# Shaping a nanobody against an Aquiflexum helix-turn-helix protein

The starting design was a 120-residue nanobody aimed at a helix-turn-helix domain-containing protein from Aquiflexum. All structures and binding changes described here were computed, not measured in the lab.

Target: MEQEHVDLKSKQMKVGPIDGFIRSIRNDPRICISHIGLFTVLYHQQLEYGGQAPFPISRDEIMEAAKISSTATYFKILNQLADYGYIRYMPTYNRMKNSKVQII

Starting nanobody: QVQLQESGGGLVQAGGSLRLSCAASGSTFIFHFMDWDRQAPGKQRELVATINRYGNTYYADSVKGRFTISRDNAKNTVYLQMNSLKPEDTAVYYCNAVHIDSGGYWYFYWGQGTQVTVSS

In silico complex, binder last:
Amino acid sequence: MEQEHVDLKSKQMKVGPIDGFIRSIRNDPRICISHIGLFTVLYHQQLEYGGQAPFPISRDEIMEAAKISSTATYFKILNQLADYGYIRYMPTYNRMKNSKVQII
Amino acid sequence: QVQLQESGGGLVQAGGSLRLSCAASGSTFIFHFMDWDRQAPGKQRELVATINRYGNTYYADSVKGRFTISRDNAKNTVYLQMNSLKPEDTAVYYCNAVHIDSGGYWYFYWGQGTQVTVSS
């Protein structure tokens, strides 16, 4: 569990990435369990790349880890996360290259 | 030290307009998110509008078409233009901002709030 620093007198708070995401979506009614699951898997993938940003993703690997069985659902949720501003998604249409994600 | 200061609240008749401003001081960075929440007496705080650093926006259904969020990154300021105001828009409006540093830490900032009262 990441350590949090809260300064209520200064009206600010510093937290780690998962805590930051969870707190940020508290007021965002567009976010559901699928978004949270996908974000969590993407953050885990970033850790596998040593914290690199942006980092490559494989659709099939991410879908398997996030328990998403439909590619339509996967792209819907992924693009929504990007549109809402929680990630930057850099797709590739070149089969020899991976798409990349930046968790902000 | 980052501080957020809301202004522009007040009393207005139904059908009128107000423009809220929230100026951030003490920051040398562009916030990843800036948003407006509101809380009416006896109600839970709700998101009104949000804008990310790329200009993408989202509005609560209750204000869509009537309110417009915008930001001026040069002034580190976010605005909420509120048109066609209704008595149910009466609330304290809060400005929030989020910065994410290169280390992956998230910094949340919030203001004191500004009162908006819409009379019928």

Numbering runs sequentially along each chain, not by an antibody scheme. The binder's CDR3 and adjoining framework lay along a target strand, with Trp106, Phe108 and Trp110 making backbone hydrogen bonds to the target's Val15, Met13 and Lys11. Trp106 and Phe108 also covered the target helix around Gly20. Elsewhere, binder His32 and Ile100 touched target Ile104, Phe33 met target Gly85 and Tyr86, and Tyr58 rested against target Pro29 and Arg30.

Each variant was built on the current lead, initially this design, and its mutations were carried forward only if it ranked better.

## 1. Position 58

Mutating tyrosine 58 to aspartate was predicted to impair binding. The CDR2 ring had rested against the target's Pro29 and Arg30, and the variant had no reliable placement. Aspartate could in principle pair with arginine, but probably could not replace the broad ring surface.

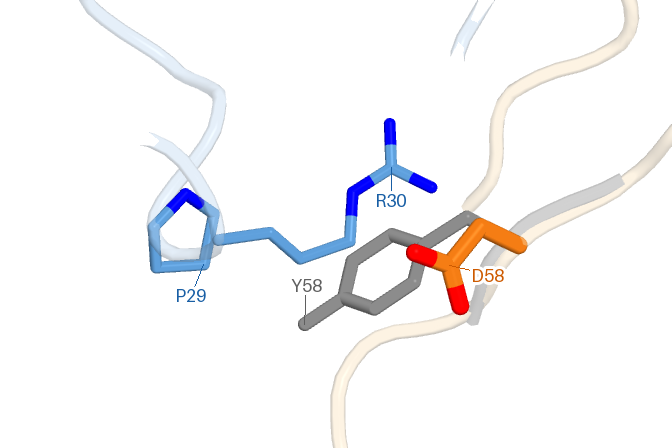
Tyrosine 58 to aspartate, overlaid on the earlier pose, with the old side chain gray, the new one orange and target Pro29 and Arg30 blue. Only one of the repeated predictions is pictured each time, with dashes for its possible hydrogen bonds; the text counts only contacts that most of the models share.

## 2. Positions 100 and 108

Changing isoleucine 100 to leucine and phenylalanine 108 to arginine was strongly disfavored by the calculation, and the pose became uncertain. In CDR3, Ile100 had touched target Ile104, while Phe108 covered target Met13, Val15, Gly20, Arg23 and Ser24. A positive charge plausibly suited that partly greasy patch poorly, though neither mutation was isolated.

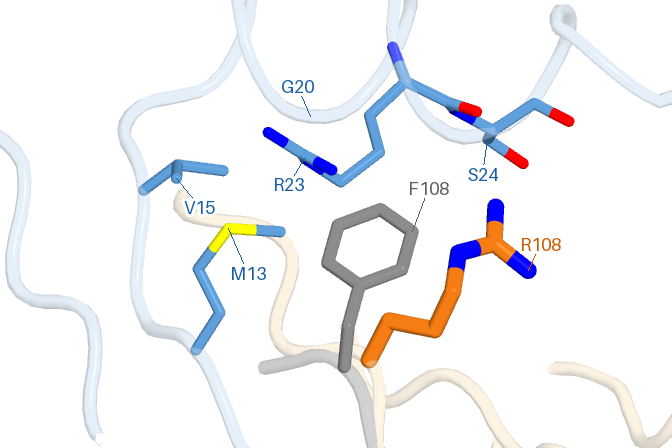
Phenylalanine 108 to arginine, overlaid on the earlier pose, near target Met13, Val15, Gly20, Arg23 and Ser24.

## 3. Positions 53 and 105

Arginine 53 to isoleucine with tyrosine 105 to tryptophan was expected to enhance affinity, and this variant became the current lead. Position 53 in CDR2 had no stable target contact in either form. Tyr105 had touched only target Lys14, whereas the larger indole also reached Glu2, Val15 and Gly16, a possible source of the gain. Binder Asn52 also acquired a hydrogen bond to the target's Tyr84 backbone.

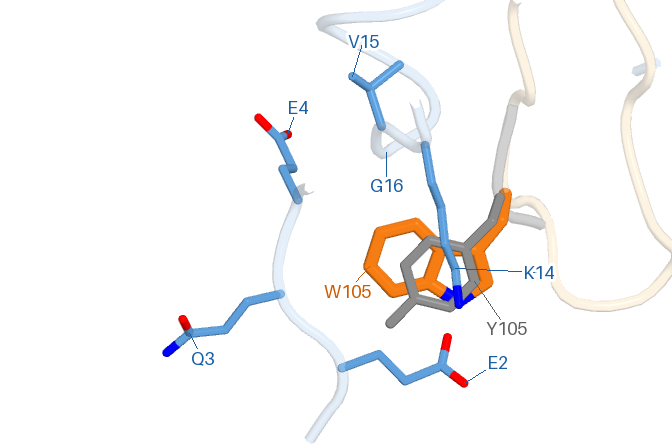
Tyrosine 105 to tryptophan, with target Glu2, Gln3, Glu4, Lys14, Val15 and Gly16.

## 4. Positions 32, 33 and 106

A variant combining histidine 32 to tyrosine, phenylalanine 33 to valine and tryptophan 106 to leucine ranked far worse. The CDR1 pair had touched target Ile104, Gly85 and Tyr86, and Trp106 had covered target Pro17, Gly20 and Phe21. No dependable pose remained. Lost aromatic surface may have mattered, but the mutations could not be separated.

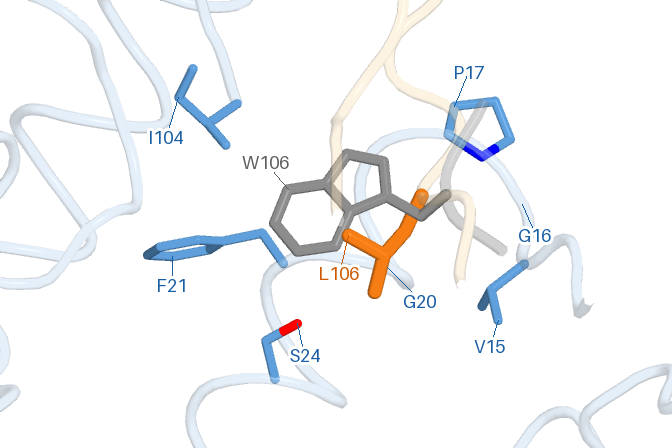
Tryptophan 106 to leucine, with target Val15, Pro17, Gly20, Phe21 and Ser24.

## 5. Position 54

Tyrosine 54 to aspartate was predicted to be harmless but no improvement, so the current lead stayed. This CDR2 tyrosine had leaned on target Gly85, and aspartate found no lasting partner. That contact apparently contributed little.

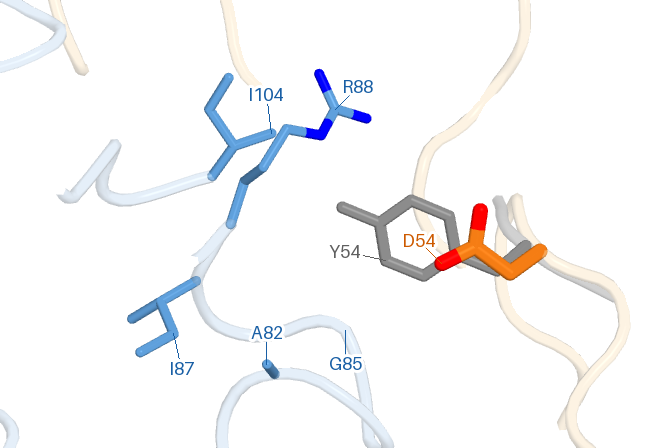
Tyrosine 54 to aspartate, near target Ala82, Gly85, Ile87, Arg88 and Ile104.

## 6. Position 54

Mutating tyrosine 54 to glycine left the ranking essentially unchanged and was not kept. Contact with target Gly85 disappeared, as did a hydrogen bond from binder Asn56 to the target's Asp83 backbone. At this stage the side chain seemed dispensable.

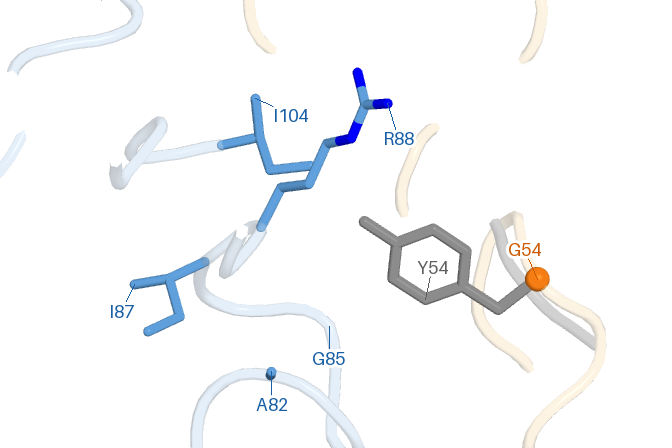
Tyrosine 54 to glycine, near target Ala82, Gly85, Ile87, Arg88 and Ile104.

## 7. Positions 52 and 108

Together, asparagine 52 to phenylalanine and phenylalanine 108 to serine were predicted to be very harmful, leaving no reliable pose. Asn52 had hydrogen-bonded to the backbone of target Asp83 and Tyr84, which a phenyl ring cannot do. Serine was probably too small to cover target Met13 and Val15. Either loss could have been responsible.

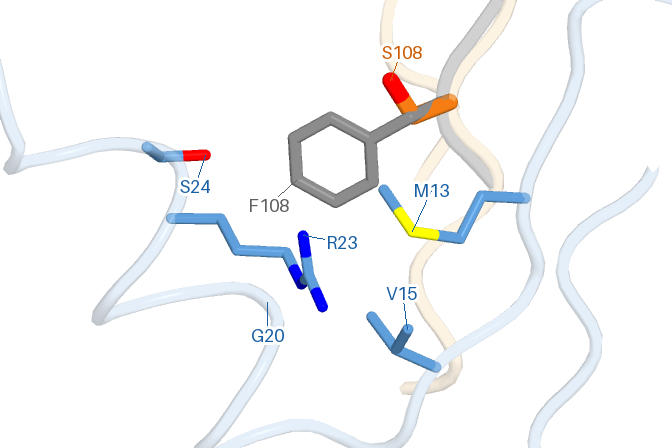
Phenylalanine 108 to serine, overlaid on the earlier pose, near target Met13, Val15, Gly20, Arg23 and Ser24.

## 8. Positions 33 and 109

Phenylalanine 33 to leucine plus tyrosine 109 to arginine was expected to reduce affinity sharply. The rings had touched the target's Gly85 and Tyr86, and its Gln12, respectively. With the variant's placement uncertain, the contacts did not reveal which change mattered.

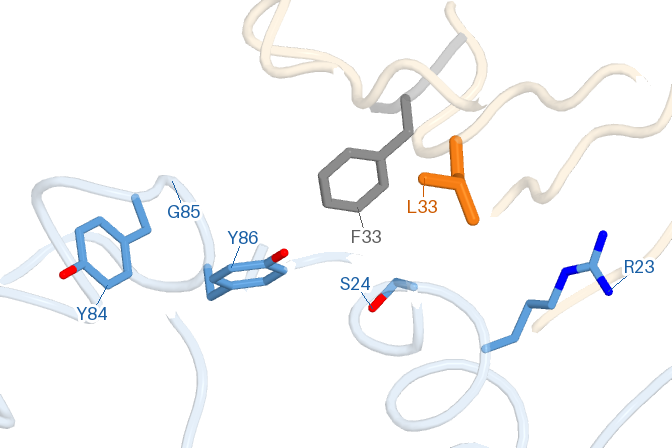
Phenylalanine 33 to leucine, near target Arg23, Ser24, Tyr84, Gly85 and Tyr86.

## 9. Positions 98, 106 and 107

The calculation favored valine 98 to tyrosine, tryptophan 106 to tyrosine and tyrosine 107 to asparagine together, and all were carried forward. Val98 had only grazed target Ser24. Tyr98 lay against Ser24 and Ile104 and hydrogen-bonded to the latter's backbone, perhaps filling unused space. Tyr106 kept the backbone bond to target Val15 but lost Phe21, and Asn107 still touched target Lys14.

Around these CDR3 changes, binder Tyr54 reached target Arg88 and binder Phe33 left target Gly85 and Tyr86. No single mutation could be credited.

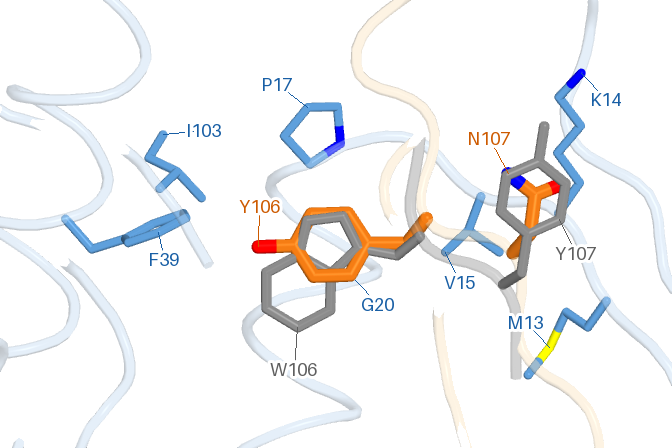
Tryptophan 106 to tyrosine and tyrosine 107 to asparagine, with target Met13, Lys14, Val15, Pro17 and Gly20.

## 10. Position 33

Phenylalanine 33 to arginine was predicted to improve binding and joined the current lead. The phenylalanine no longer had a steady partner, whereas arginine lay against target Ser24 and hydrogen-bonded to its backbone and to target Tyr86. A long hydrogen-bond donor apparently suited this site, even though binder Asp101 now sat near the like-charged target Glu2.

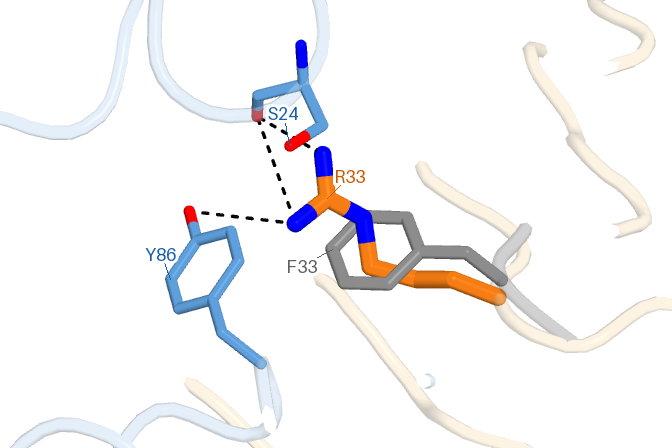
Phenylalanine 33 to arginine, with target Ser24 and Tyr86.

## 11. Positions 52, 58 and 101

With asparagine 52 to histidine, tyrosine 58 to alanine and aspartate 101 to glycine, the design ranked worse. His52 gained hydrogen bonds to the backbone of target Tyr84 and Gly85. However, Ala58 only brushed target Arg30, and Gly101 gave up a salt bridge to target Lys14 while relieving the like-charge approach to Glu2. The losses presumably outweighed the gains.

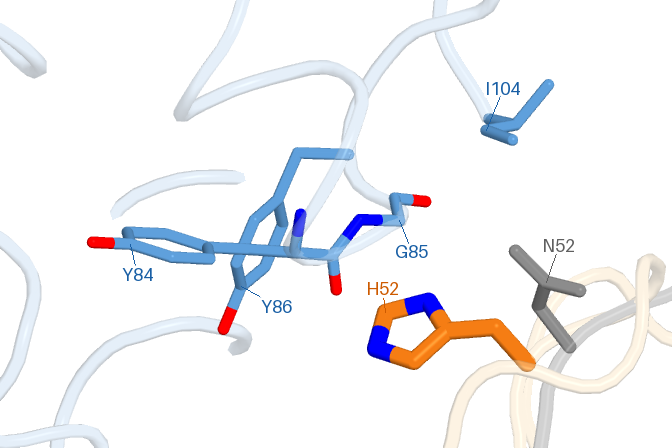
Asparagine 52 to histidine, with target Tyr84, Gly85, Tyr86 and Ile104.

## 12. Positions 58 and 100

Tyrosine 58 to glutamine with isoleucine 100 to methionine was predicted to impair binding severely, and no trustworthy pose emerged. Tyr58 had lain against target Arg30, and Ile100 against target Ile103 and Ile104. Flexible chains may have fitted these surfaces less snugly than the ring and branched side chain.

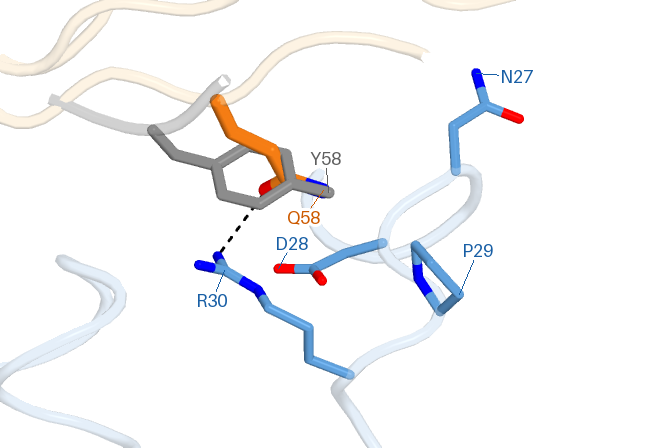
Tyrosine 58 to glutamine, near target Asn27, Asp28, Pro29 and Arg30.

## 13. Positions 54, 106 and 107

Tyrosine 54 to tryptophan, tyrosine 106 to phenylalanine and asparagine 107 to tryptophan were jointly disfavored by the calculation. Trp54 still touched target Arg88 and Ile104, and Trp107 target Lys14, so the larger rings found no new partners. Phe106 lost target Phe21, and binder Asp101 lost its salt bridge to Lys14, either of which may have contributed.

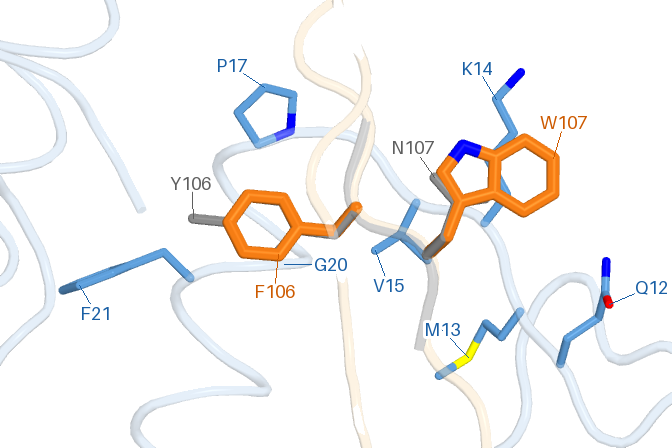
Tyrosine 106 to phenylalanine and asparagine 107 to tryptophan, with target Lys14, Val15, Pro17, Gly20 and Phe21.

## 14. Positions 98 and 99

Changing tyrosine 98 to leucine and histidine 99 to arginine was expected to reduce affinity. Leucine lost the tyrosine's contacts with target Ser24 and Ile104, including the hydrogen bond, and binder Arg33 released target Tyr86. Position 99 had no stable target contact before or after.

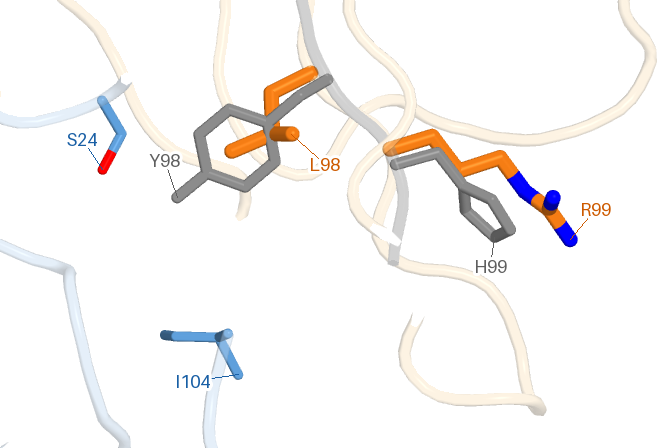
Tyrosine 98 to leucine and histidine 99 to arginine, with target Ser24 and Ile104.

## 15. Position 99

Alone, histidine 99 to arginine was predicted to be helpful and entered the current lead, implicating Leu98 in the previous result. Arg99 had no steady target partner, so its contacts did not explain the gain. The effect may have been indirect: binder Asn52 and Asn56 engaged target Gly85, while Tyr106 left target Phe21.

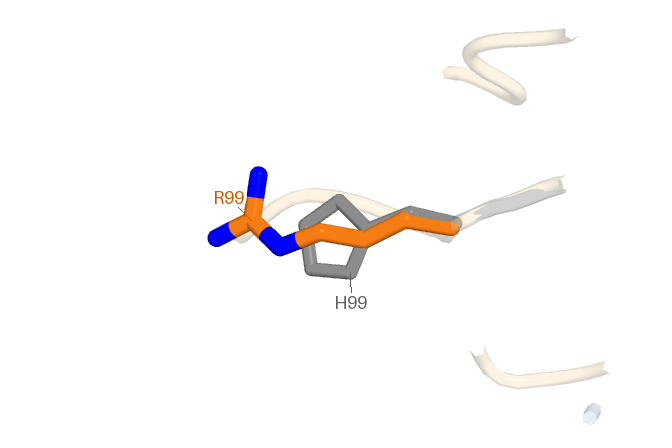
Histidine 99 to arginine, with no target residue close enough to draw.

## 16. Position 106

Tyrosine 106 to aspartate ranked far worse. The tyrosine had covered target Pro17 and Gly20 while its backbone paired with target Val15, and the variant could not be placed reliably. A short, charged group was probably a poor match for this nonpolar surface.

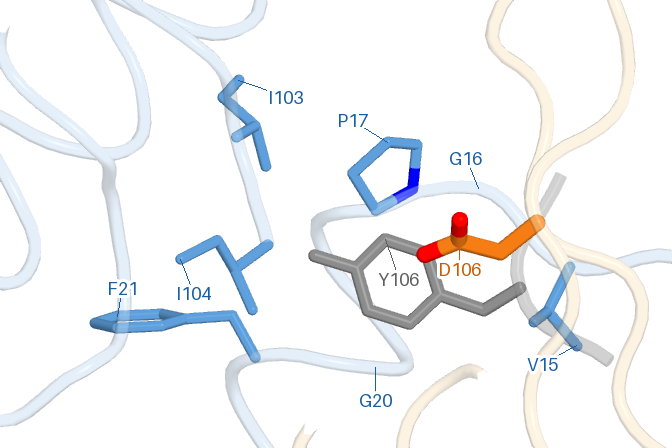
Tyrosine 106 to aspartate, near target Val15, Pro17, Gly20 and Phe21.

## 17. Positions 52 and 54

The calculation strongly disfavored asparagine 52 to lysine with tyrosine 54 to lysine. Lys52 touched target Gly85 but lost the hydrogen bond to its backbone. Lys54 replaced ring contacts with target Arg88 and Ile104 by a positive charge near that arginine. Repulsion plausibly added to the cost, since position 54 had earlier tolerated aspartate and glycine.

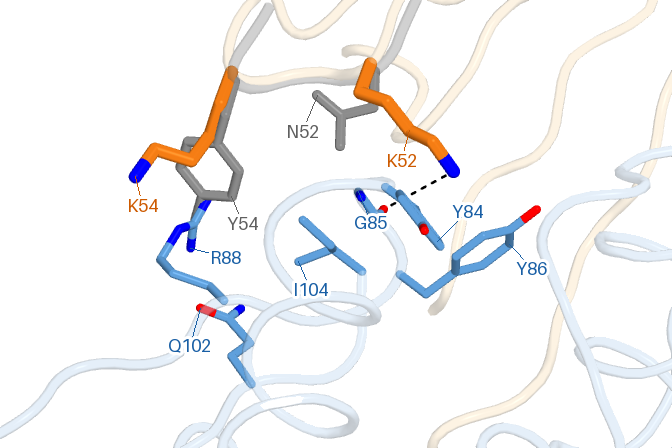
Asparagine 52 to lysine and tyrosine 54 to lysine, with target Gly85, Arg88 and Ile104.

## 18. Positions 104, 106 and 107

Combining glycine 104 to tyrosine, tyrosine 106 to phenylalanine and asparagine 107 to aspartate was predicted to be very harmful. Binder Gly104 had skimmed target Pro17, Tyr106 had covered target Pro17 and Gly20, and Asn107 had touched target Lys14. Without a dependable pose, the cause was unresolved.

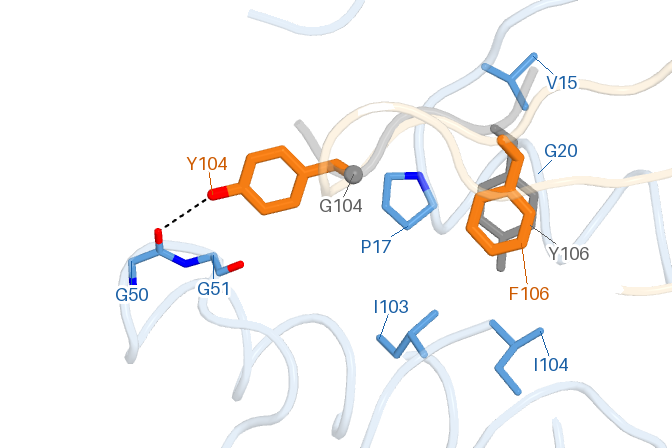
Glycine 104 to tyrosine and tyrosine 106 to phenylalanine, near target Val15, Pro17 and Gly20.

## 19. Position 104

By itself, glycine 104 to tyrosine was expected to reduce affinity greatly, so it could have accounted for the previous result. The ring reached target Leu47 and Gly51, but binder Arg33, Asn56 and Tyr58 lost contact with target Ser24, Gly85 and Pro29, respectively. CDR3 may have needed glycine's small size or flexibility to seat the binder.

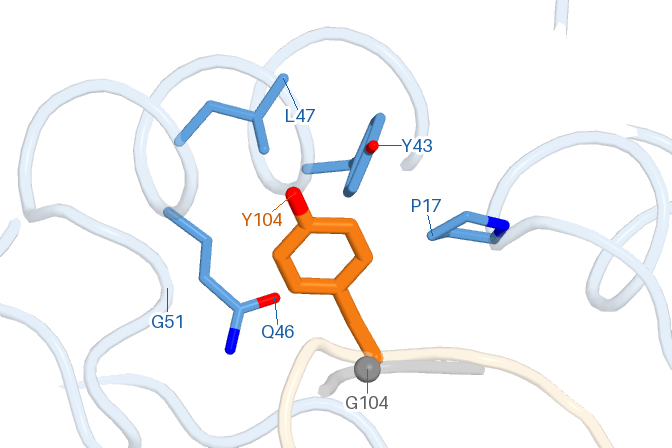
Glycine 104 to tyrosine, with target Pro17, Tyr43, Gln46, Leu47 and Gly51.

## The final design

Variant 15 was the best overall, ranking far better than the start with a confidently predicted interface. It carried the new residues Arg33, Ile53, Tyr98, Arg99, Trp105, Tyr106 and Asn107.

Final nanobody: QVQLQESGGGLVQAGGSLRLSCAASGSTFIFHRMDWDRQAPGKQRELVATINIYGNTYYADSVKGRFTISRDNAKNTVYLQMNSLKPEDTAVYYCNAYRIDSGGWYNFYWGQGTQVTVSS

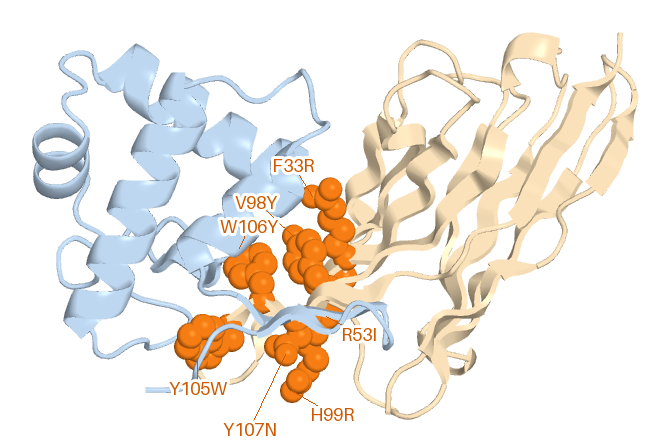
The final complex, with the target pale blue, the binder pale orange and side chains differing from the start as orange spheres.

## What this target wants

The predictions favored a binder whose positions 106, 108 and 110 paired backbone to backbone with the target's strand from Lys11 to Val15. The best designs placed aromatics at 106 and 108 over the helix around target Gly20, tryptophan at 105 near target Glu2 and Lys14, and Asp101 in a salt bridge with that lysine.

Around target Ser24 and Ile104, the calculations preferred side chains able to make both surface contact and hydrogen bonds, namely binder Arg33 and Tyr98. They also supported keeping Tyr58 against target Pro29 and Arg30, and favored Arg99 for unclear reasons. Evidence for Asn52, Ile100 and Phe108 came only from combined mutations.

The predictions argued against aspartate at binder positions 58 or 106, bulk in place of Gly104 and, less certainly, a positive charge facing target Arg88. New contacts were not enough when established ones were lost.